Researcher: What surface does the binder cover on this J domain-containing protein from Gammaproteobacteria? Here are the sequences.

Target: MPDTIQQIRLPLDTPADHELHVASRALRDRLAHALAIEYDWRYHDGPEWAARYWQAVGDLSPDATQASGALHTLLARKDWPRLTKAETDDVRTIFRSLLVLVHPEVAPDGYLKIGDGLWQRIVRAFRGGDRSALVTAWSETRTLIRMARWPADRLSLQREHARLARACDAADRRLETMAQSFPFNMRDKLADPAWLARQRVANTQNMRRAGADNDRAAVVS

Starting binder: MTEEEYHRPQPLTKKEKKQLKKLVKELKKELKKKRSKITPPLASTIELLIEFLEEILADGEASYAVLEAVAKISRQFIKILKNAS

The predicted pose of the binder on its target:
Amino acid sequence: MPDTIQQIRLPLDTPADHELHVASRALRDRLAHALAIEYDWRYHDGPEWAARYWQAVGDLSPDATQASGALHTLLARKDWPRLTKAETDDVRTIFRSLLVLVHPEVAPDGYLKIGDGLWQRIVRAFRGGDRSALVTAWSETRTLIRMARWPADRLSLQREHARLARACDAADRRLETMAQSFPFNMRDKLADPAWLARQRVANTQNMRRAGADNDRAAVVS
Amino acid sequence: MTEEEYHRPQPLTKKEKKQLKKLVKELKKELKKKRSKITPPLASTIELLIEFLEEILADGEASYAVLEAVAKISRQFIKILKNAS
Repeated sequence: MPDTIQQIRLPLDTPADHELHVASRALRDRLAHALAIEYDWRYHDGPEWAARYWQAVGDLSPDATQASGALHTLLARKDWPRLTKAETDDVRTIFRSLLVLVHPEVAPDGYLKIGDGLWQRIVRAFRGGDRSALVTAWSETRTLIRMARWPADRLSLQREHARLARACDAADRRLETMAQSFPFNMRDKLADPAWLARQRVANTQNMRRAGADNDRAAVVS
Repeated sequence: MTEEEYHRPQPLTKKEKKQLKKLVKELKKELKKKRSKITPPLASTIELLIEFLEEILADGEASYAVLEAVAKISRQFIKILKNAS
């Protein structure tokens, strides 16, 4: 699996066109990296941090905690049953190699004829930890790249570079928003024993308060 | 049904798609109505459920295990939202 986007060769006319192609390749790699982080956060790290949050503060609202715990358990493991660490790393590696080539935001618009549903099948395989499906998708992708026409004239290269630059900026903004949102904005707190201790004190006080409210409601009924 | 069949993704039936779309609509409606009455972590968790339901609809398939779980979880959150004051 060492063959990557770096093996794509374009017949370019001038040194400036070569520099533009190299710059665009760097943006494509940067975009793929940001997107790979986004997928890891969405499907793996996010659910894990959220589960830790609900375990830490769970007594504040038992019904919400139970429902939230069930959801995060479903999300954290639904796609990756019983994989070893090595198998997980392998699935991630194949996925990231495919992402840099055929992700809709990464692939050159109008120049690579990606088959209908290929990216959706790759995402489904990734969500399911299905290495075999990812390897099959890799074979499909290599065929597509061999048959592809890539942007090579100056205007096409300039448009592609501008497109990738905008996509990188957008992906970075999405990651910044995710980092400032639940559950990622709780990571430092969840690692802080003093904060966790304060949450247990607050949970105990809320349980006592809830008990008093229930006693009042029982008297009325 | 076998354990393997229960967990194997299957194409969504028309009835299942309609039920999922109904859950998405109800969750969005209640979340919008009750956002100021719940904590941000709970609101974010419900948004995540909505996204997951929409992903299932876009994929067009899911296992019985996933469908049973998300339906139960969705009904729990709808009840929580309706009871929020």

Modeller: The binder's third and fourth helices lie across a largely helical face. The target's Ala64, Ala67, Ala70, Leu71, Leu74 and Leu75 form a nonpolar strip, with Tyr53 and Phe182 to one side and Arg42 and Arg124 at the margins. All structures and binding outcomes here are computer predictions, not measurements.

Researcher: Taking that binder as the template, what does p.Glu51Leu/p.Asp59Tyr/p.Ile73Val do?

Modeller: Predicted affinity falls. Binder position 51 loses its salt bridge to the target's Arg42, and Tyr59 finds little to touch. The shorter Val73 keeps the target's Ala70 but no longer reaches Leu71.

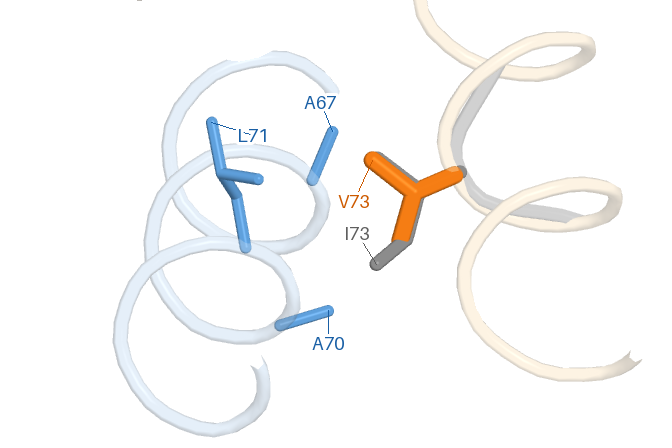
The p.Ile73Val site near target Ala70 and Leu71, with the old binder overlaid on the new pose, the old side chain gray, the new orange and target residues blue. Only one of the repeated predictions is pictured each time, with dashes for its possible hydrogen bonds; the text counts only contacts that most of the models share.

Researcher: And p.Glu51Tyr/p.Phe52Val/p.Ile80Thr?

Modeller: This is a predicted loss. The binder's Tyr51 trades the salt bridge for packing and a hydrogen bond to the target's Tyr43. Its smaller Val52 and Thr80 cover less of the target, giving up Leu74, Lys78 and Asp63.

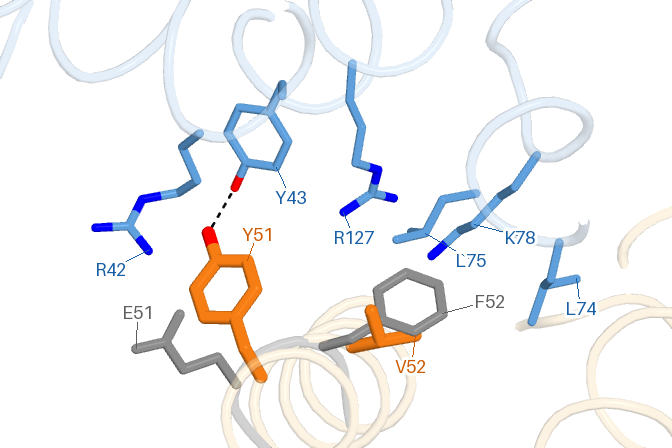
The p.Glu51Tyr/p.Phe52Val sites with target Arg42, Tyr43, Leu74 and Leu75.

Researcher: What about p.Thr45Ile/p.Glu61Asp/p.Ile73Phe?

Modeller: Predicted affinity drops sharply. No reliable binding arrangement emerges, so the contacts cannot say why. The substitutions enlarge binder residues facing the target's Ser68 and Leu71 and shorten the partner of its Arg124.

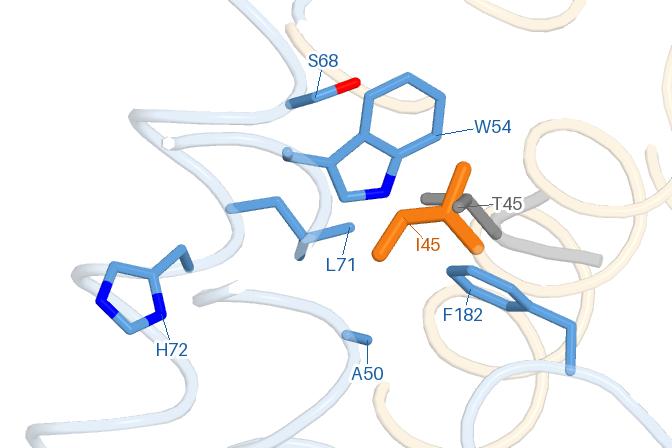
The p.Thr45Ile site with target Trp54, Ser68 and His72.

Researcher: How does p.Pro41Ser/p.Leu42Thr/p.Thr45Tyr fare?

Modeller: It is computed to be strongly unfavorable. The binder's Tyr45 touches the target's Trp54, Leu71 and His72, but the binder shifts, and position 41 leaves the target's Tyr53 and Phe182. The large ring may fit only by displacing the helix.

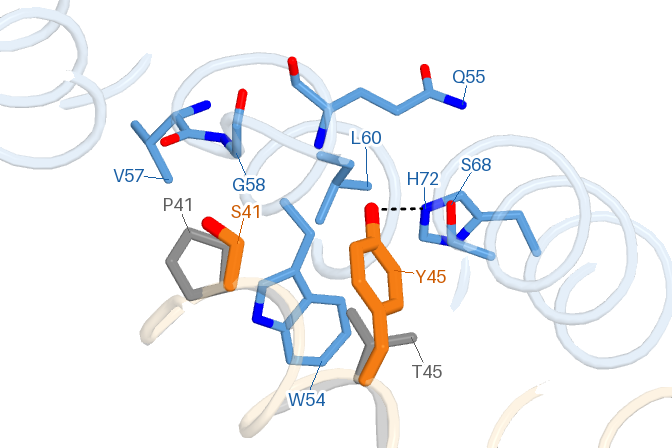
The p.Pro41Ser/p.Thr45Tyr sites near target Trp54, Leu60 and His72, with the old binder overlaid on the new pose.

Researcher: And p.Pro41Val/p.Glu55Phe/p.Glu61Pro?

Modeller: Predicted affinity decreases greatly, and the binder's placement is too uncertain to read. Neither Phe55 nor Pro61 could reproduce the glutamates' polar bonds to the target's Tyr43 and Arg124, which may contribute.

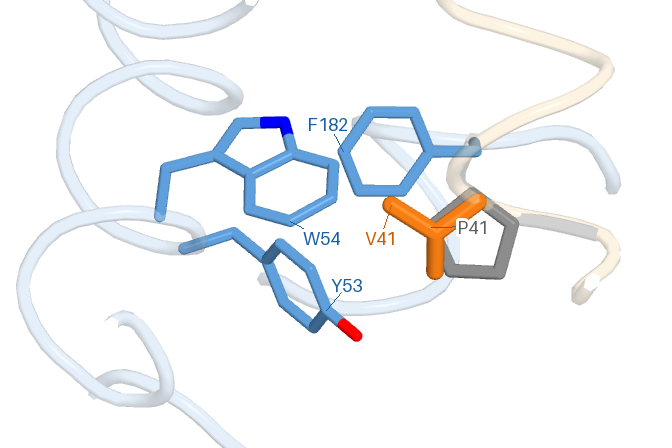
The p.Pro41Val site near target Tyr53 and Phe182, with the variant overlaid on the earlier pose.

Researcher: What happens with p.Pro41Tyr/p.Leu49Val/p.Gln76Leu?

Modeller: A large predicted loss follows. The binder's Tyr41 adds the target's Met186, and Leu76 adds its Gln66. However, Val49 lets go of the target's Leu71, and the shifted binder's Phe52 leaves Leu75, apparently weakening the central packing.

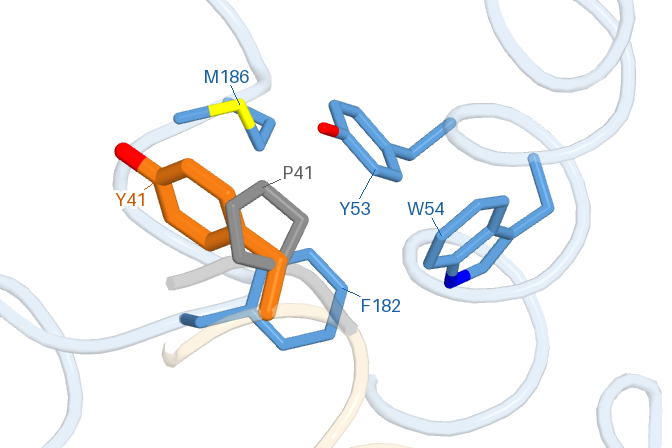
The p.Pro41Tyr site with target Tyr53, Phe182 and Met186.

Researcher: And p.Pro41Ile/p.Thr45Trp/p.Leu49Met?

Modeller: Predicted affinity decreases. The binder's Met49 preserves contact with the target's Leu71, and Trp45 spreads from its Trp54 to His72. Yet bulk at binder position 45 again accompanies position 41 leaving the target's aromatic rings.

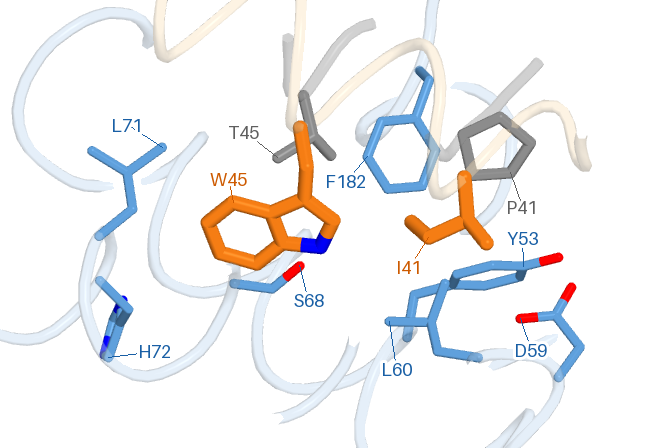
The p.Pro41Ile/p.Thr45Trp sites with target Tyr53, Leu60 and His72.

Researcher: What does p.Pro9Gln/p.Thr45Ser/p.Glu61Tyr give?

Modeller: Predicted affinity rises, and this variant becomes the template. The binder's small Ser45 hydrogen-bonds to the target's His72. Gln9, replacing a proline without lasting contact, bonds to the backbone of the target's Arg124, while Tyr61 packs against that arginine instead of forming a salt bridge. Any of these could contribute.

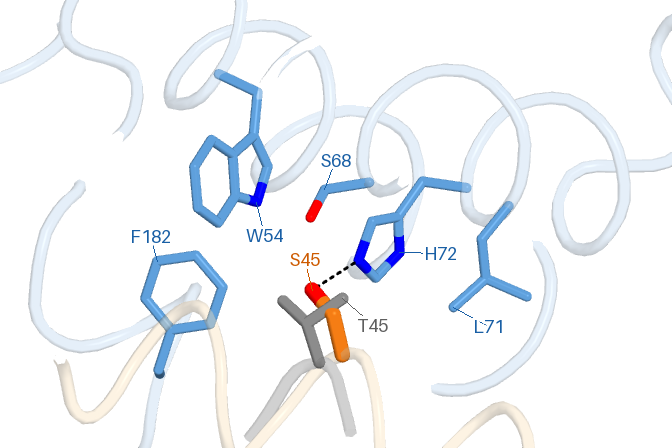
The p.Thr45Ser site with target Ser68 and His72.

Researcher: From there, what about p.Glu4Lys/p.Gln9Ser/p.Glu55Asp?

Modeller: Predicted affinity falls steeply. The binder's Ser9 loses the target's Arg124, and Asp55 loses the salt bridge that Glu55 makes to its Arg42 in this template. Both may be too short. Binder position 4 stays out of contact.

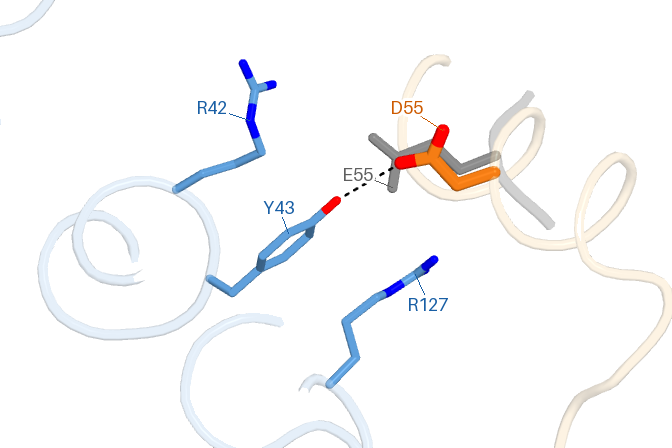
The p.Glu55Asp site with target Arg42, Tyr43 and Arg127.

Researcher: And p.Gln9Ser/p.Leu49Ile/p.Gln76Trp?

Modeller: That is computed to be highly unfavorable. The binder's Ser9 only grazes the target's Arg124, and Ile49 only grazes its Leu71. Although the binder's Trp76 adds the target's Ala64, the binder moves and loses its hydrogen bond to His72.

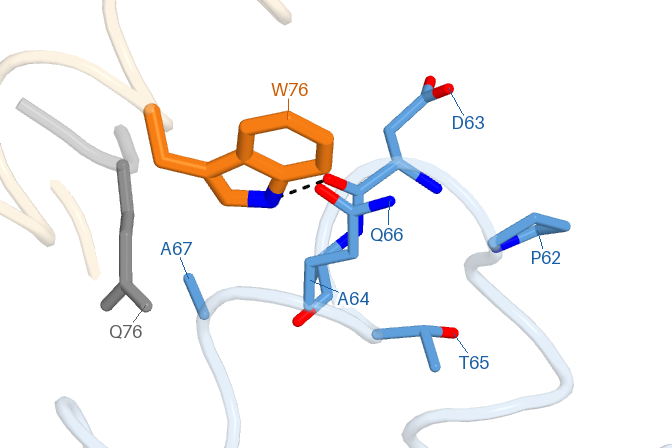
The p.Gln76Trp site with target Ala64 and Ala67.

Researcher: How about p.His7Val/p.Glu51Trp/p.Ile56Asp?

Modeller: The result is a predicted loss, even though the binder's Asp56 forms salt bridges with the target's Lys78 and Arg127. These apparently fail to offset Val7 leaving the target's Pro81 and Trp51 giving up the salt bridge to its Arg42.

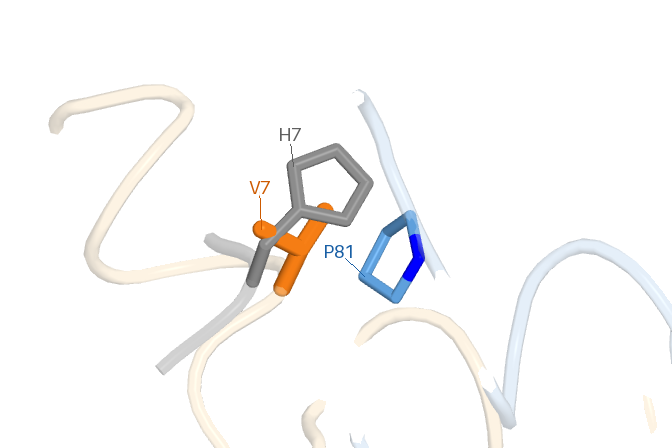
The p.His7Val site with target Pro81.

Researcher: And p.Gln9Gly/p.Leu42Ile/p.Tyr61His?

Modeller: Predicted affinity decreases markedly. The binder's Ile42 keeps the target's Trp54 and Ala64, so the trouble probably lies elsewhere. Gly9 and His61 largely release the target's Arg124, and the binder's Arg8 now sits near the like charges of target Arg121 and Arg124.

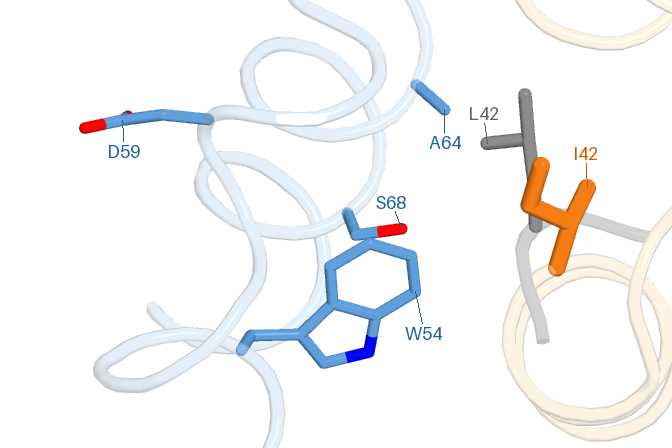
The p.Leu42Ile site with target Trp54 and Ala64.

Researcher: What does p.Lys28Glu/p.Pro41Gln/p.Leu48Gln do?

Modeller: It brings a predicted gain and becomes the template. The contacts offer little explanation: the binder's Gln41 packs against the target's Tyr53 and Phe182 as proline does, Gln48 only brushes the target's Leu75, and Glu28 has no lasting partner.

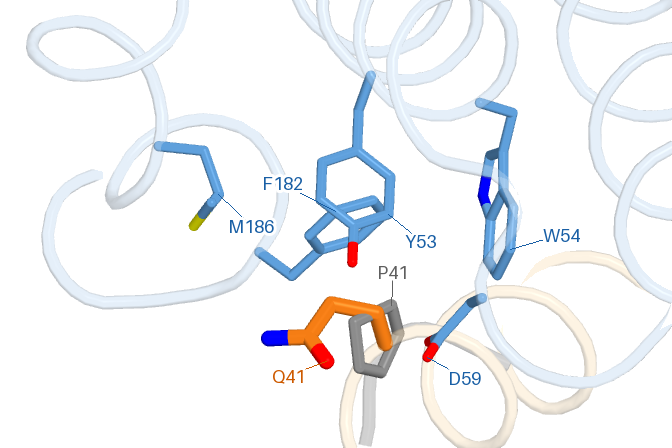
The p.Pro41Gln site with target Tyr53 and Phe182.

Researcher: And p.Glu55Gln/p.Ile73Leu/p.Phe77Pro?

Modeller: Predicted affinity falls a long way. The binder adopts a different orientation, with positions 73 and 77 off the nonpolar strip and Gln55 no longer bonded to the target's Tyr43. Proline lacks a backbone hydrogen-bond donor and may disrupt the fourth helix.

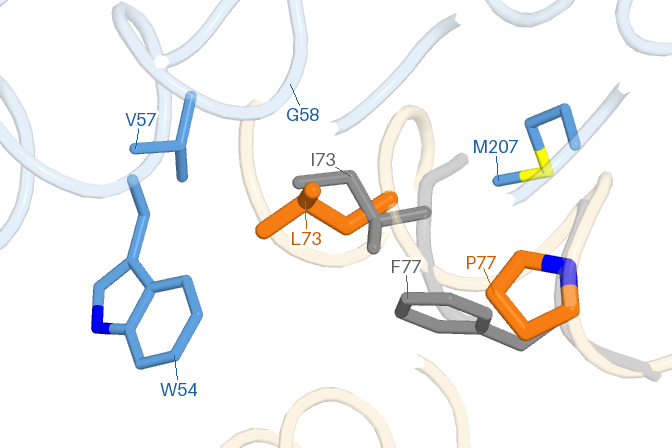
The p.Ile73Leu/p.Phe77Pro sites near target Trp54, Gly58 and Met207, with the old binder overlaid on the new pose.

Researcher: What about p.Ser44Pro/p.Val66Ala/p.Phe77Leu?

Modeller: This variant is computed to be very unfavorable. The binder's Leu77 keeps the target's Ala67 but loses its Ser68, and Ala66 gives up a marginal contact. Pro44 still meets the target's Phe182, though it may strain the third helix. These modest contact changes hardly explain so large an effect.

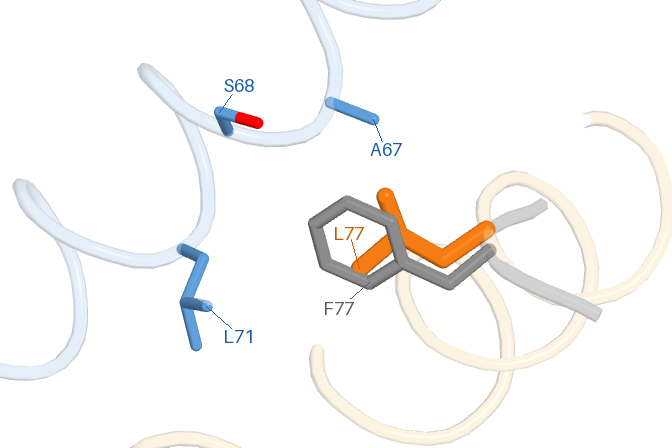
The p.Phe77Leu site with target Ala67, Ser68 and Leu71.

Researcher: And p.Ile56Leu/p.Val66Asn/p.Glu68Arg?

Modeller: Predicted affinity increases, making this the template. The binder's Leu56 rests against the target's Arg127, which isoleucine only skims, and binder Gln9 and Phe52 engage that arginine too. Asn66 makes glancing contacts and Arg68 no lasting ones, so closer packing around the target's arginine is a plausible cause.

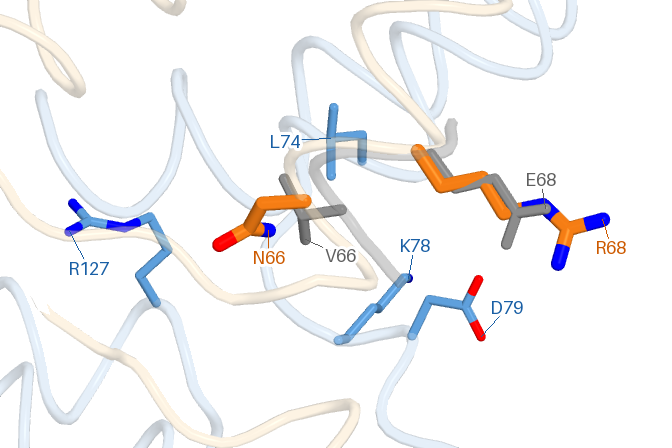
The p.Val66Asn/p.Glu68Arg sites with target Leu74 and Arg127.

Researcher: How does p.Gln41Met/p.Phe52Tyr/p.Tyr61Gln compare?

Modeller: Predicted affinity drops substantially. The binder's Met41 lacks the hydrogen bond that Gln41 makes to the target's Tyr53 in this template. Tyr52 retains only the target's Leu75, Gln61 loses the backbone bond to its Arg127, and the binder's Gln9 detaches from both arginines.

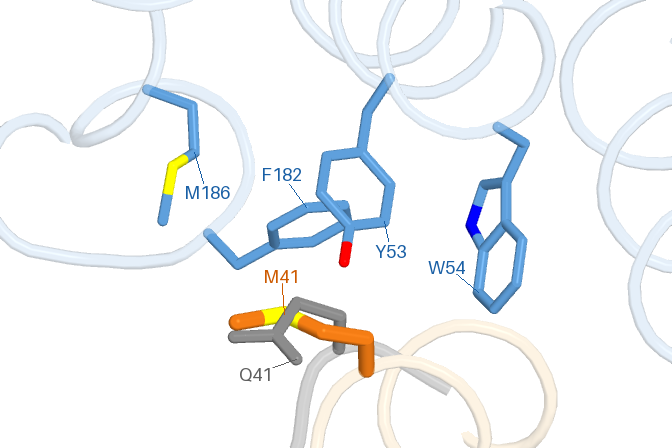
The p.Gln41Met site with target Tyr53, Trp54 and Phe182.

Researcher: And p.Gln9Pro/p.Tyr61Glu/p.Asn66Val?

Modeller: These reversions give a large predicted loss. The binder's Glu61 restores a salt bridge to the target's Arg124, but binder positions 9, 52, 61 and 66 all lose its Arg127. The charge pair seems a poor replacement for that network.

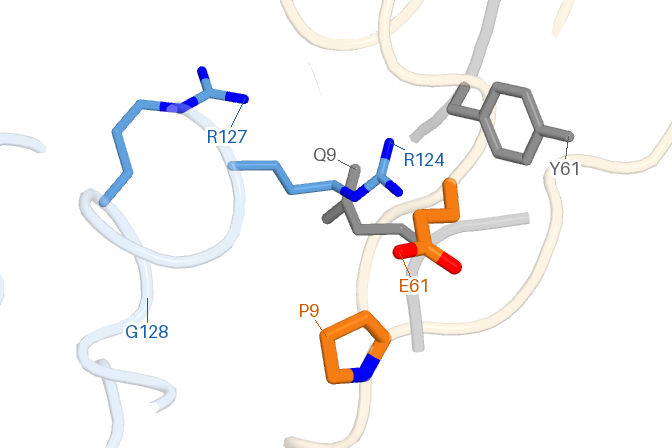
The p.Gln9Pro/p.Tyr61Glu sites with target Arg124 and Arg127.

Researcher: Which design comes out best, and what does this target want?

Modeller: The template carrying p.Pro9Gln/p.Lys28Glu/p.Pro41Gln/p.Thr45Ser/p.Leu48Gln/p.Ile56Leu/p.Glu61Tyr/p.Val66Asn/p.Glu68Arg is best, with predicted affinity far above the start and a confidently modelled interface.

Final binder: MTEEEYHRQQPLTKKEKKQLKKLVKELEKELKKKRSKITPQLASSIEQLIEFLEELLADGYASYANLRAVAKISRQFIKILKNAS

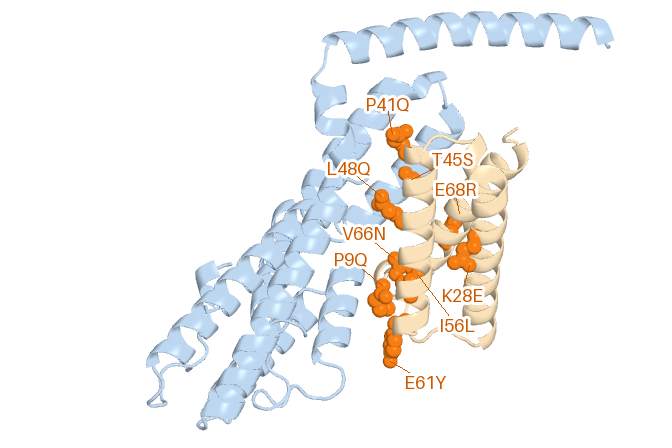
The final complex, with the target pale blue, the binder pale orange and side chains that differ from the start as orange spheres.

Substitutions come in groups, so individual roles remain inferences. The predictions favor sizeable hydrophobic side chains over the target's nonpolar strip, supplied by the binder's Leu42, Leu49, Phe52, Ile73, Phe77 and Ile80. They favor a small hydroxyl at binder position 45 facing the target's His72, and glutamine at 41 beside its Tyr53 and Phe182. Around the target's Arg124 and Arg127, they favor packing combined with polar bonds, from the binder's Gln9, Leu56, Asp59 and Tyr61. Keeping binder Glu51 and Glu55 also suits this arginine-lined face. They disfavor bulk at binder position 45, shortening Gln9, trimming the central hydrophobic residues, and proline at 44 or 77.